User: The target is an inositol monophosphatase family protein from Nocardioidaceae.

Target sequence: MPLTTDAVMELMQSVAAEVITPRFRSLSQSQIHEKKPGDLVTVADREAEALLTRALQDAYPEAVILGEEHYAESPSLMGKFRAAGHGFTVDPVDGTKNFVNGSKDHAVMIAEVLDGVTVRGWIWQPEHGQAWVAERGGGVR

Starting nanobody, numbered sequentially along the chain: QVQLVESGGGLVQAGGSLRLSCAASGFTSIPIITYWYRQAPGKEREWVAAIIGSGGITEYADSVKGRFTISRDNAKNTVYLQMNSLKPEDTAVYYCYVLSRGTYWGQGTQVTVSA

Folding the sequences together gives this model.
Amino acid sequence: MPLTTDAVMELMQSVAAEVITPRFRSLSQSQIHEKKPGDLVTVADREAEALLTRALQDAYPEAVILGEEHYAESPSLMGKFRAAGHGFTVDPVDGTKNFVNGSKDHAVMIAEVLDGVTVRGWIWQPEHGQAWVAERGGGVR
Amino acid sequence: QVQLVESGGGLVQAGGSLRLSCAASGFTSIPIITYWYRQAPGKEREWVAAIIGSGGITEYADSVKGRFTISRDNAKNTVYLQMNSLKPEDTAVYYCYVLSRGTYWGQGTQVTVSA
């Protein structure tokens, strides 16, 4: 069941409204973890990744969803991603340090990859209300 | 505490119409996605339609596009599937499936389309 570019953007915005935006400037210390020096993760990252991954997997049963946190926990996922030929990368809070520090400069990012080529991309900045979408265009690119 | 209750199924002749309802309770916010799935006897459950967020974006399986319409009444927290021009091939149990912080299935409602 394919999702249109607009459908994926609406999905990203809905997930952000549910699990990211309520945590902006509202995290407790127990909701923030440092996986490595300078590499933060929050409850918002984990929940957003889980929801986005489930939604994409439901829509694309044969695709491999490469979530940033899932990959960190299971590095073999990259091999599955390449072998599947169709996949999505998910970065549920790009700029987690900015998010933790209360900066509006953070984003939800998704890319769709077919046979190693990015074919669609999405960026949603919840605190700026700005969305960007890109599709692999028909020009010489 | 989250509950999904489907209703509106029944027996209808080919070419007829039915409207299914999926009433949701116990949610604190609008679900991320609501789907309708169906399962015919002896077949795998298949996706039929989806409504994303507050109802701005809808998607349909090719087999039902142009005949079925998914919609949402946010005040009632209820999702509908309007099924027109029904065919015997549409005979199935229809399930409401909601993605929110968890995943939830309704119990299903039978739709039978006679020739």

Advisor: The structures and effects described here are all computed predictions, with no binding measurements behind them.

User: The first trial is I57Y in the nanobody. Should I worry about binding?

Advisor: Yes, it is predicted to worsen, so the starting design remains the parent. Ile57 in CDR2 rests against the target's Asp6, Ala7 and Glu10. Tyrosine keeps those contacts and adds a hydrogen bond to Thr4, but the binder's Leu99 loses the target's Leu51. The larger ring may shift how the nanobody sits.

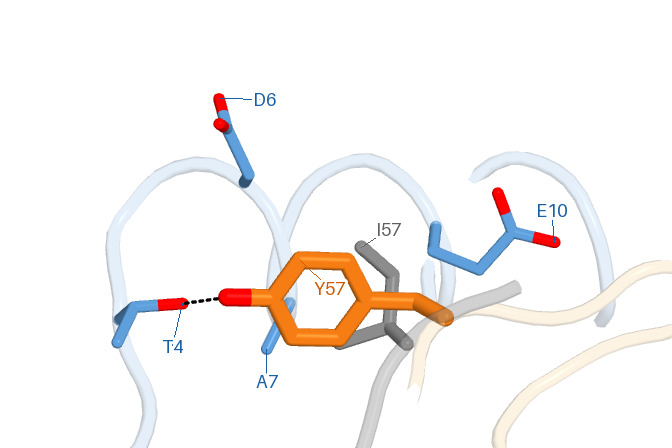
I57Y near the target's Thr4, Asp6, Ala7 and Glu10, with the old side chain gray, the new one orange and target residues blue. Here and below, any dashes link polar atoms that lie close in one sampled model; some don't hold up in repeat predictions, and the text doesn't count them.

User: Would a variant with G53N, S100R and R101I bind less well than the parent?

Advisor: Yes, far less well in the prediction, which cannot place it reliably. The binder's Gly53 and Ser100 only graze the target, whereas Arg101 in CDR3 forms salt bridges with the target's Glu18 and Glu47. Isoleucine cannot supply that charge, a plausible cause, though the substitutions are not separated.

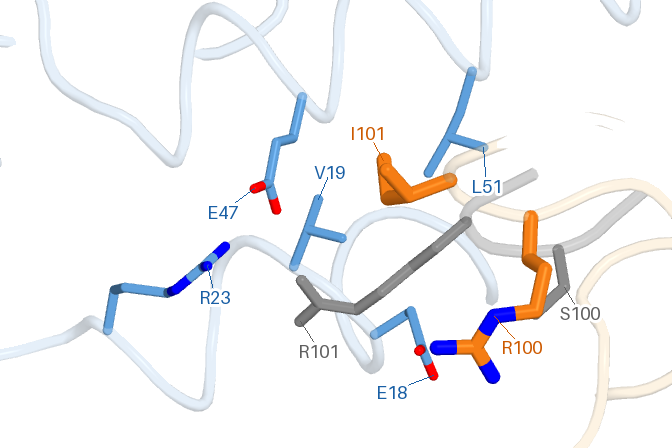
R101I and S100R near the target's Glu18, Arg23, Glu47 and Leu51.

User: Where does I33L with I57L and R101E land relative to the parent?

Advisor: Far below it, with no dependable predicted binding mode. The leucines reshape the binder's contacts with the target's Leu11 and the patch around Ala7. Glu101 would bring negative charge toward the target's Glu18 and Glu47, so repulsion may contribute.

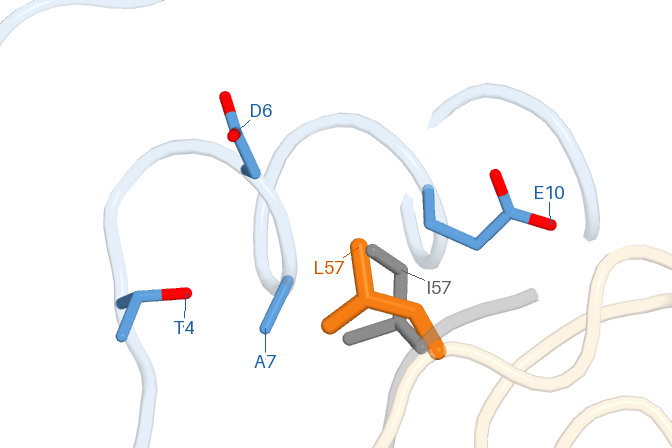
I57L beside the target's Thr4, Asp6, Ala7 and Glu10.

User: Briefly, what is the expected effect of Y97F?

Advisor: It is expected to diminish binding sharply, leaving the placement uncertain. Tyr97 in CDR3 hydrogen-bonds to the target's Arg54 and Asp58. Phenylalanine lacks only the hydroxyl, which suggests that a polar partner for this charged patch matters.

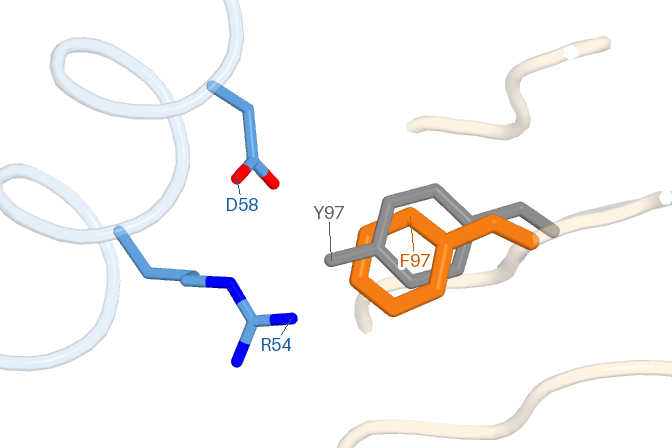
Y97F with the target's Arg54 and Asp58.

User: Is I52N predicted to strengthen or weaken binding?

Advisor: To weaken it greatly, with no convincing complex emerging. Ile52 in CDR2 nestles against the target's Ala7, Glu10 and Leu11. Polar asparagine is probably a poor match for this largely hydrophobic stretch of helix.

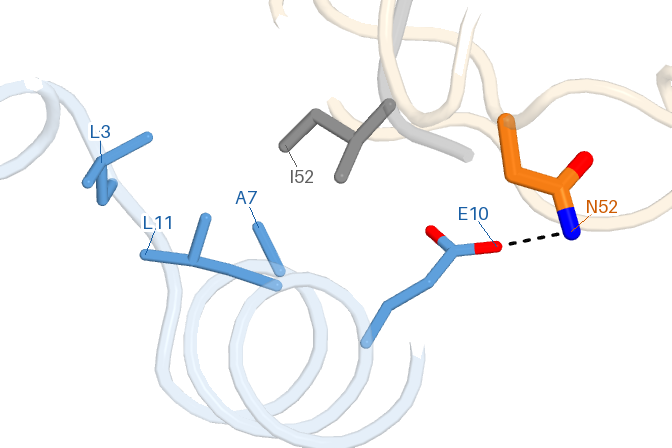
I52N among the target's Leu3, Ala7, Glu10 and Leu11.

User: True or false: combining I32R, I33P, I52V and S100D strengthens binding.

Advisor: False; predicted binding is much weaker and the docking unreliable. The three isoleucines cover the target's helix from Ala7 to Glu18. Arginine adds charge there, proline constrains the backbone and valine shortens a contact, while Asp100 would lie near the target's Glu18. Any of these could be responsible.

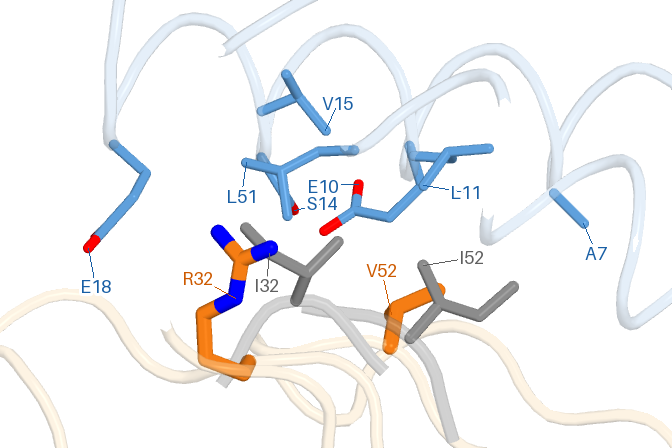
I32R and I52V, laid onto the parent's pose, near the target's Ala7, Leu11, Ser14, Val15 and Glu18.

User: Might G53S, S100A, R101A and T103N together wreck binding?

Advisor: Yes, a severe loss is predicted, without a settled position on the target. Alanine cannot form Arg101's salt bridges, and the binder's Thr103, which leans on the target's Arg54, changes too. The lost charge is a likely contributor, but it is not isolated.

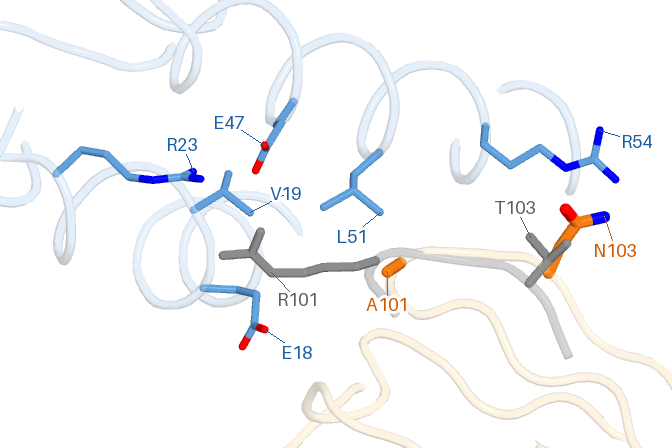
R101A and T103N near the target's Glu18, Glu47, Leu51 and Arg54.

User: Would I33L, G53Y, I57F and R101K give a poorer binder than the parent?

Advisor: Yes, a far poorer one by prediction, with no trustworthy arrangement. Lysine preserves the positive charge facing the target's Glu18 and Glu47, so that charge does not guarantee a fit. Its different geometry could matter, as could crowding from new CDR2 rings near the target's Glu10.

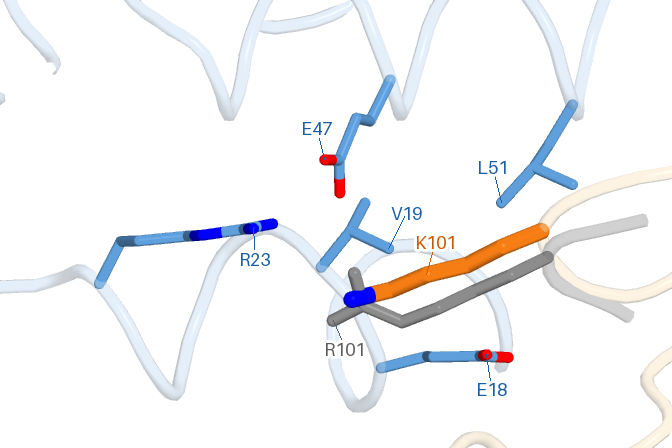
R101K near the target's Glu18, Val19, Arg23 and Glu47.

User: How does Y97R compare with the parent?

Advisor: It is predicted to bind better and becomes the parent. Arginine trades tyrosine's hydrogen bonds for a salt bridge with the target's Asp58, which may outweigh the like charge of nearby Arg54. The binder's Ser54 also gains a backbone hydrogen bond to the target's Glu10, while Thr103 loses its contact with Arg54.

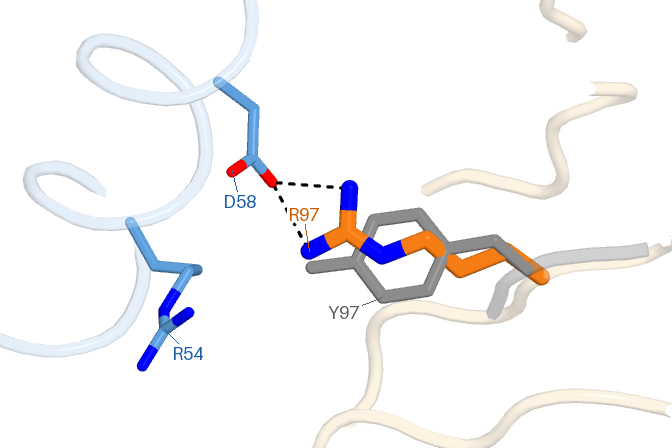
Y97R with the target's Arg54 and Asp58.

User: What should I expect from Y35T, S54F, G55R and R97Y together?

Advisor: Enhanced binding is expected, and all four carry forward. In CDR2, Arg55 keeps glycine's backbone hydrogen bond to the target's Glu10 and adds side-chain contact and a salt bridge. Phe54 keeps its backbone bond to Glu10 too. Thr35 gives up the hydrogen bond to the target's Asp58, while the restored Tyr97 makes one. The new charge pair is a plausible source of the gain, but credit belongs to the set.

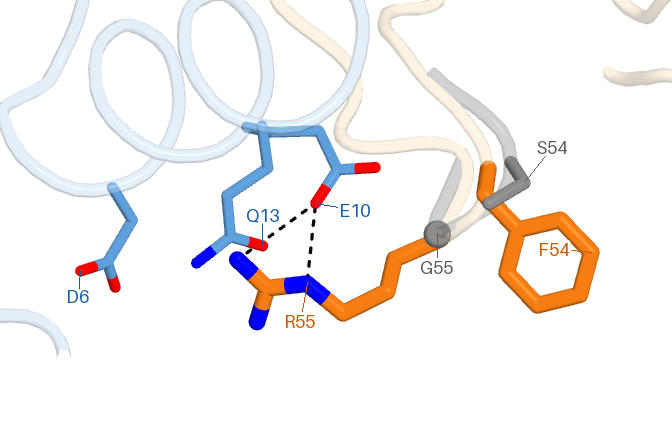
G55R and S54F beside the target's Asp6, Glu10 and Gln13.

User: Do G53I, Y97Q and S100A strengthen or weaken binding?

Advisor: They are predicted to weaken it drastically, and the binding mode becomes unclear. Glutamine is polar but may not reach the target's Asp58 as Tyr97 does. Isoleucine also adds bulk where Gly53 skims the target's Glu10 and Ser14, so the cause is unresolved.

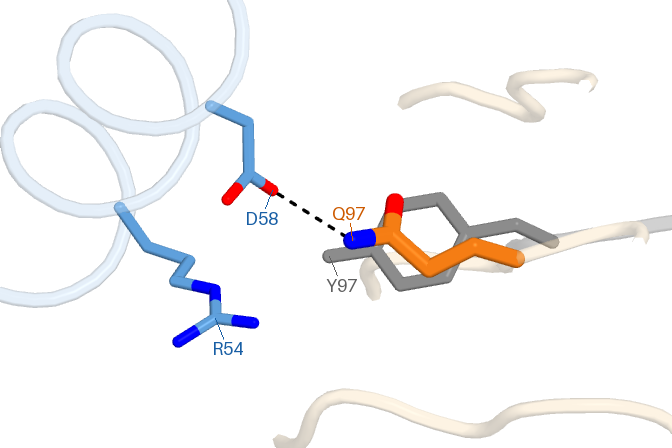
Y97Q with the target's Arg54 and Asp58.

User: True or false: S29H, I30P and E59Q together strengthen binding.

Advisor: True, predicted binding improves, making this the parent. In CDR1, His29 keeps serine's hydrogen bond to the target's Glu18 and also lies against it, and Pro30 adds contact there. Gln59 in CDR2 retains the bonds to the target's Thr4 and gains one to Pro2's backbone. The binder's Phe54 now meets the target's Ser14 and Ala17, although Ile32 loses Val15 and Leu51. Removing a negative charge may also suit this acidic surface, but no substitution is tested alone.

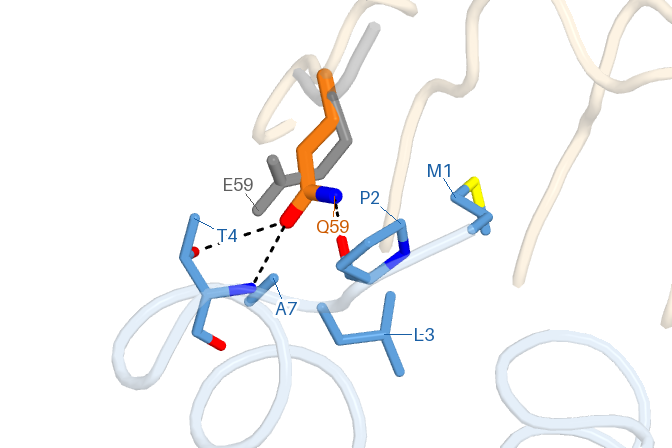
E59Q beside the target's Met1, Pro2, Leu3, Thr4 and Ala7.

User: Should I be concerned about Y97F with S100R and R101N?

Advisor: Yes, binding is predicted to worsen. Phe97 still touches the target's Asp58 but cannot hydrogen-bond to it. Arg100 picks up a salt bridge with the target's Glu18, while Asn101 loses those to Glu18 and Glu47 and bonds to Arg54 through its backbone. Moving the charge apparently fails to make up for the combined losses.

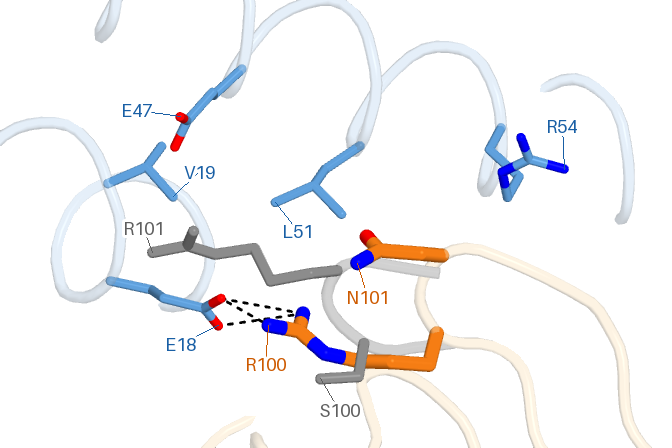
R101N and S100R near the target's Glu18, Glu47, Leu51 and Arg54.

User: Would the I33V variant bind less well than the parent?

Advisor: No, about as well in the prediction, so the parent stays. Ile33 in CDR1 now only brushes the target's Leu11 and Ala55, and valine still brushes Leu11. Trimming such a light contact probably costs little.

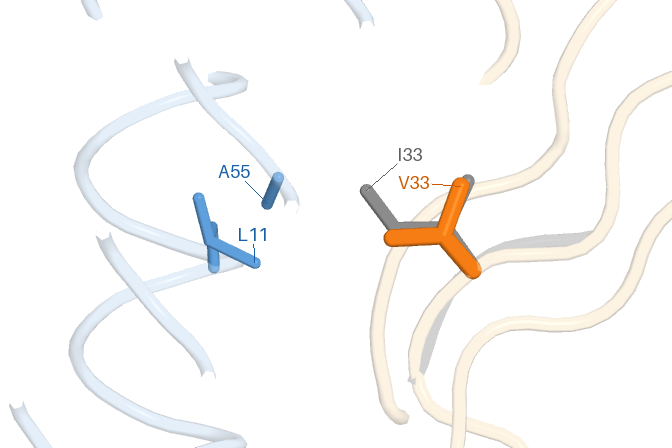
I33V near the target's Leu11 and Ala55.

User: Where does the variant with A50R, F54M and R55K land?

Advisor: On par with the parent in predicted binding, and it is not kept. Arg50 exchanges alanine's contact with the target's Met1 for a hydrogen bond to Pro2's backbone. Met54 and Lys55 preserve the backbone bonds to the target's Glu10 and Ser14, but the Glu10 salt bridge disappears. Gains and losses may cancel, or those backbone bonds may matter more than the side chains.

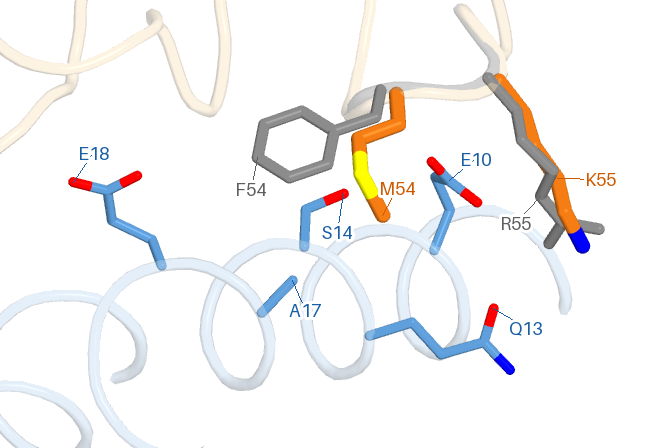
F54M and R55K along the target's Glu10, Gln13, Ser14, Ala17 and Glu18.

User: In short, what is G102S expected to do?

Advisor: It is expected to have essentially no effect, and Gly102 stays. Neither residue makes lasting contact with the target from this CDR3 position, which probably explains the tolerance.

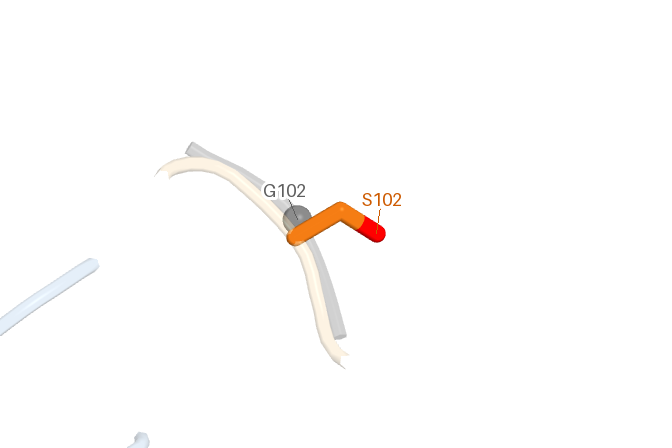
G102S, with no target residue close enough to be drawn.

User: Is I33L with I57V and R101E predicted to strengthen or weaken binding?

Advisor: To weaken it. Glu101 loses arginine's salt bridges with the target's Glu18 and Glu47 and merely grazes Leu51. The shorter Val57 keeps the target's Ala7 and Glu10 but loses Asp6, while Leu33 touches Met1. Charge reversal is the likeliest explanation, though it is not isolated.

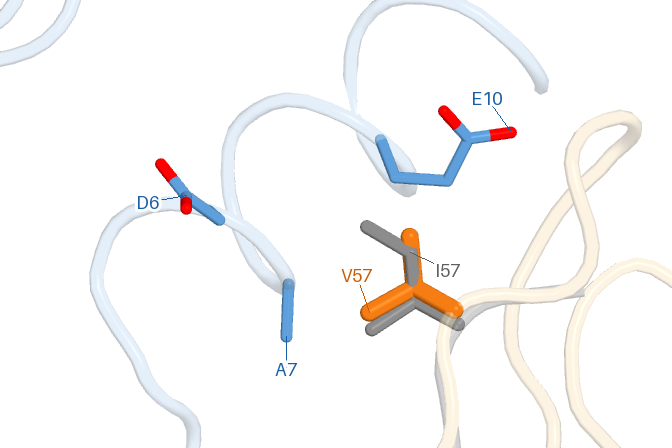
I57V beside the target's Asp6, Ala7 and Glu10.

User: Which design is best overall?

Advisor: The parent from trial 12, which has a confidently modelled interface and is predicted to bind far better than the start. It carries S29H, I30P, Y35T, S54F, G55R and E59Q.

Final sequence: QVQLVESGGGLVQAGGSLRLSCAASGFTHPPIITTWYRQAPGKEREWVAAIIGFRGITQYADSVKGRFTISRDNAKNTVYLQMNSLKPEDTAVYYCYVLSRGTYWGQGTQVTVSA

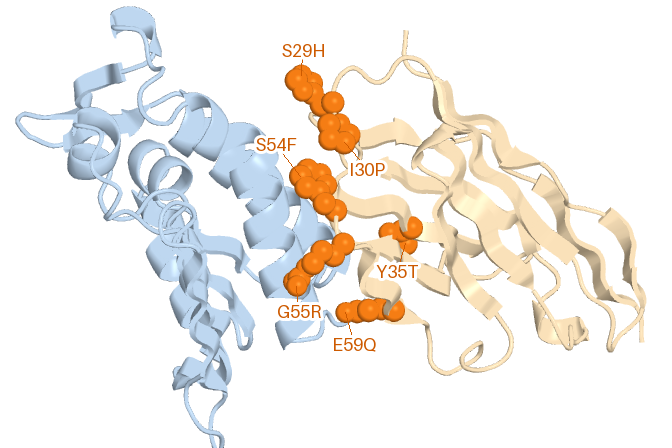
The whole final complex, with the target pale blue, the binder pale orange and side chains that differ from the start as orange spheres.

User: What does this target want from a binder?

Advisor: The predictions favor a hydrophobic center surrounded by partners for acidic residues. The binder's Ile52 and Ile57 cover the target's helix around Ala7 and Leu11, with Ile32 against Ser14 and Leu99 against Arg54 and Ala55. Around them, Arg101 pairs with the target's Glu18 and Glu47, and position 97 favors a long hydrogen-bond donor, tyrosine or arginine, for Asp58.

The favored combinations also put His29 and Pro30 against the target's Glu18, Gln59 along its N-terminus and Arg55 at Glu10. The backbone at binder positions 54 and 55 bonds to the helix with several different side chains.

The predictions argue against asparagine at 52, tyrosine at 57 and phenylalanine at 97. Every variant replacing Arg101 or Gly53 also fares worse, though always alongside other substitutions. Valine at 33 and serine at 102 appear tolerated, without a predicted gain.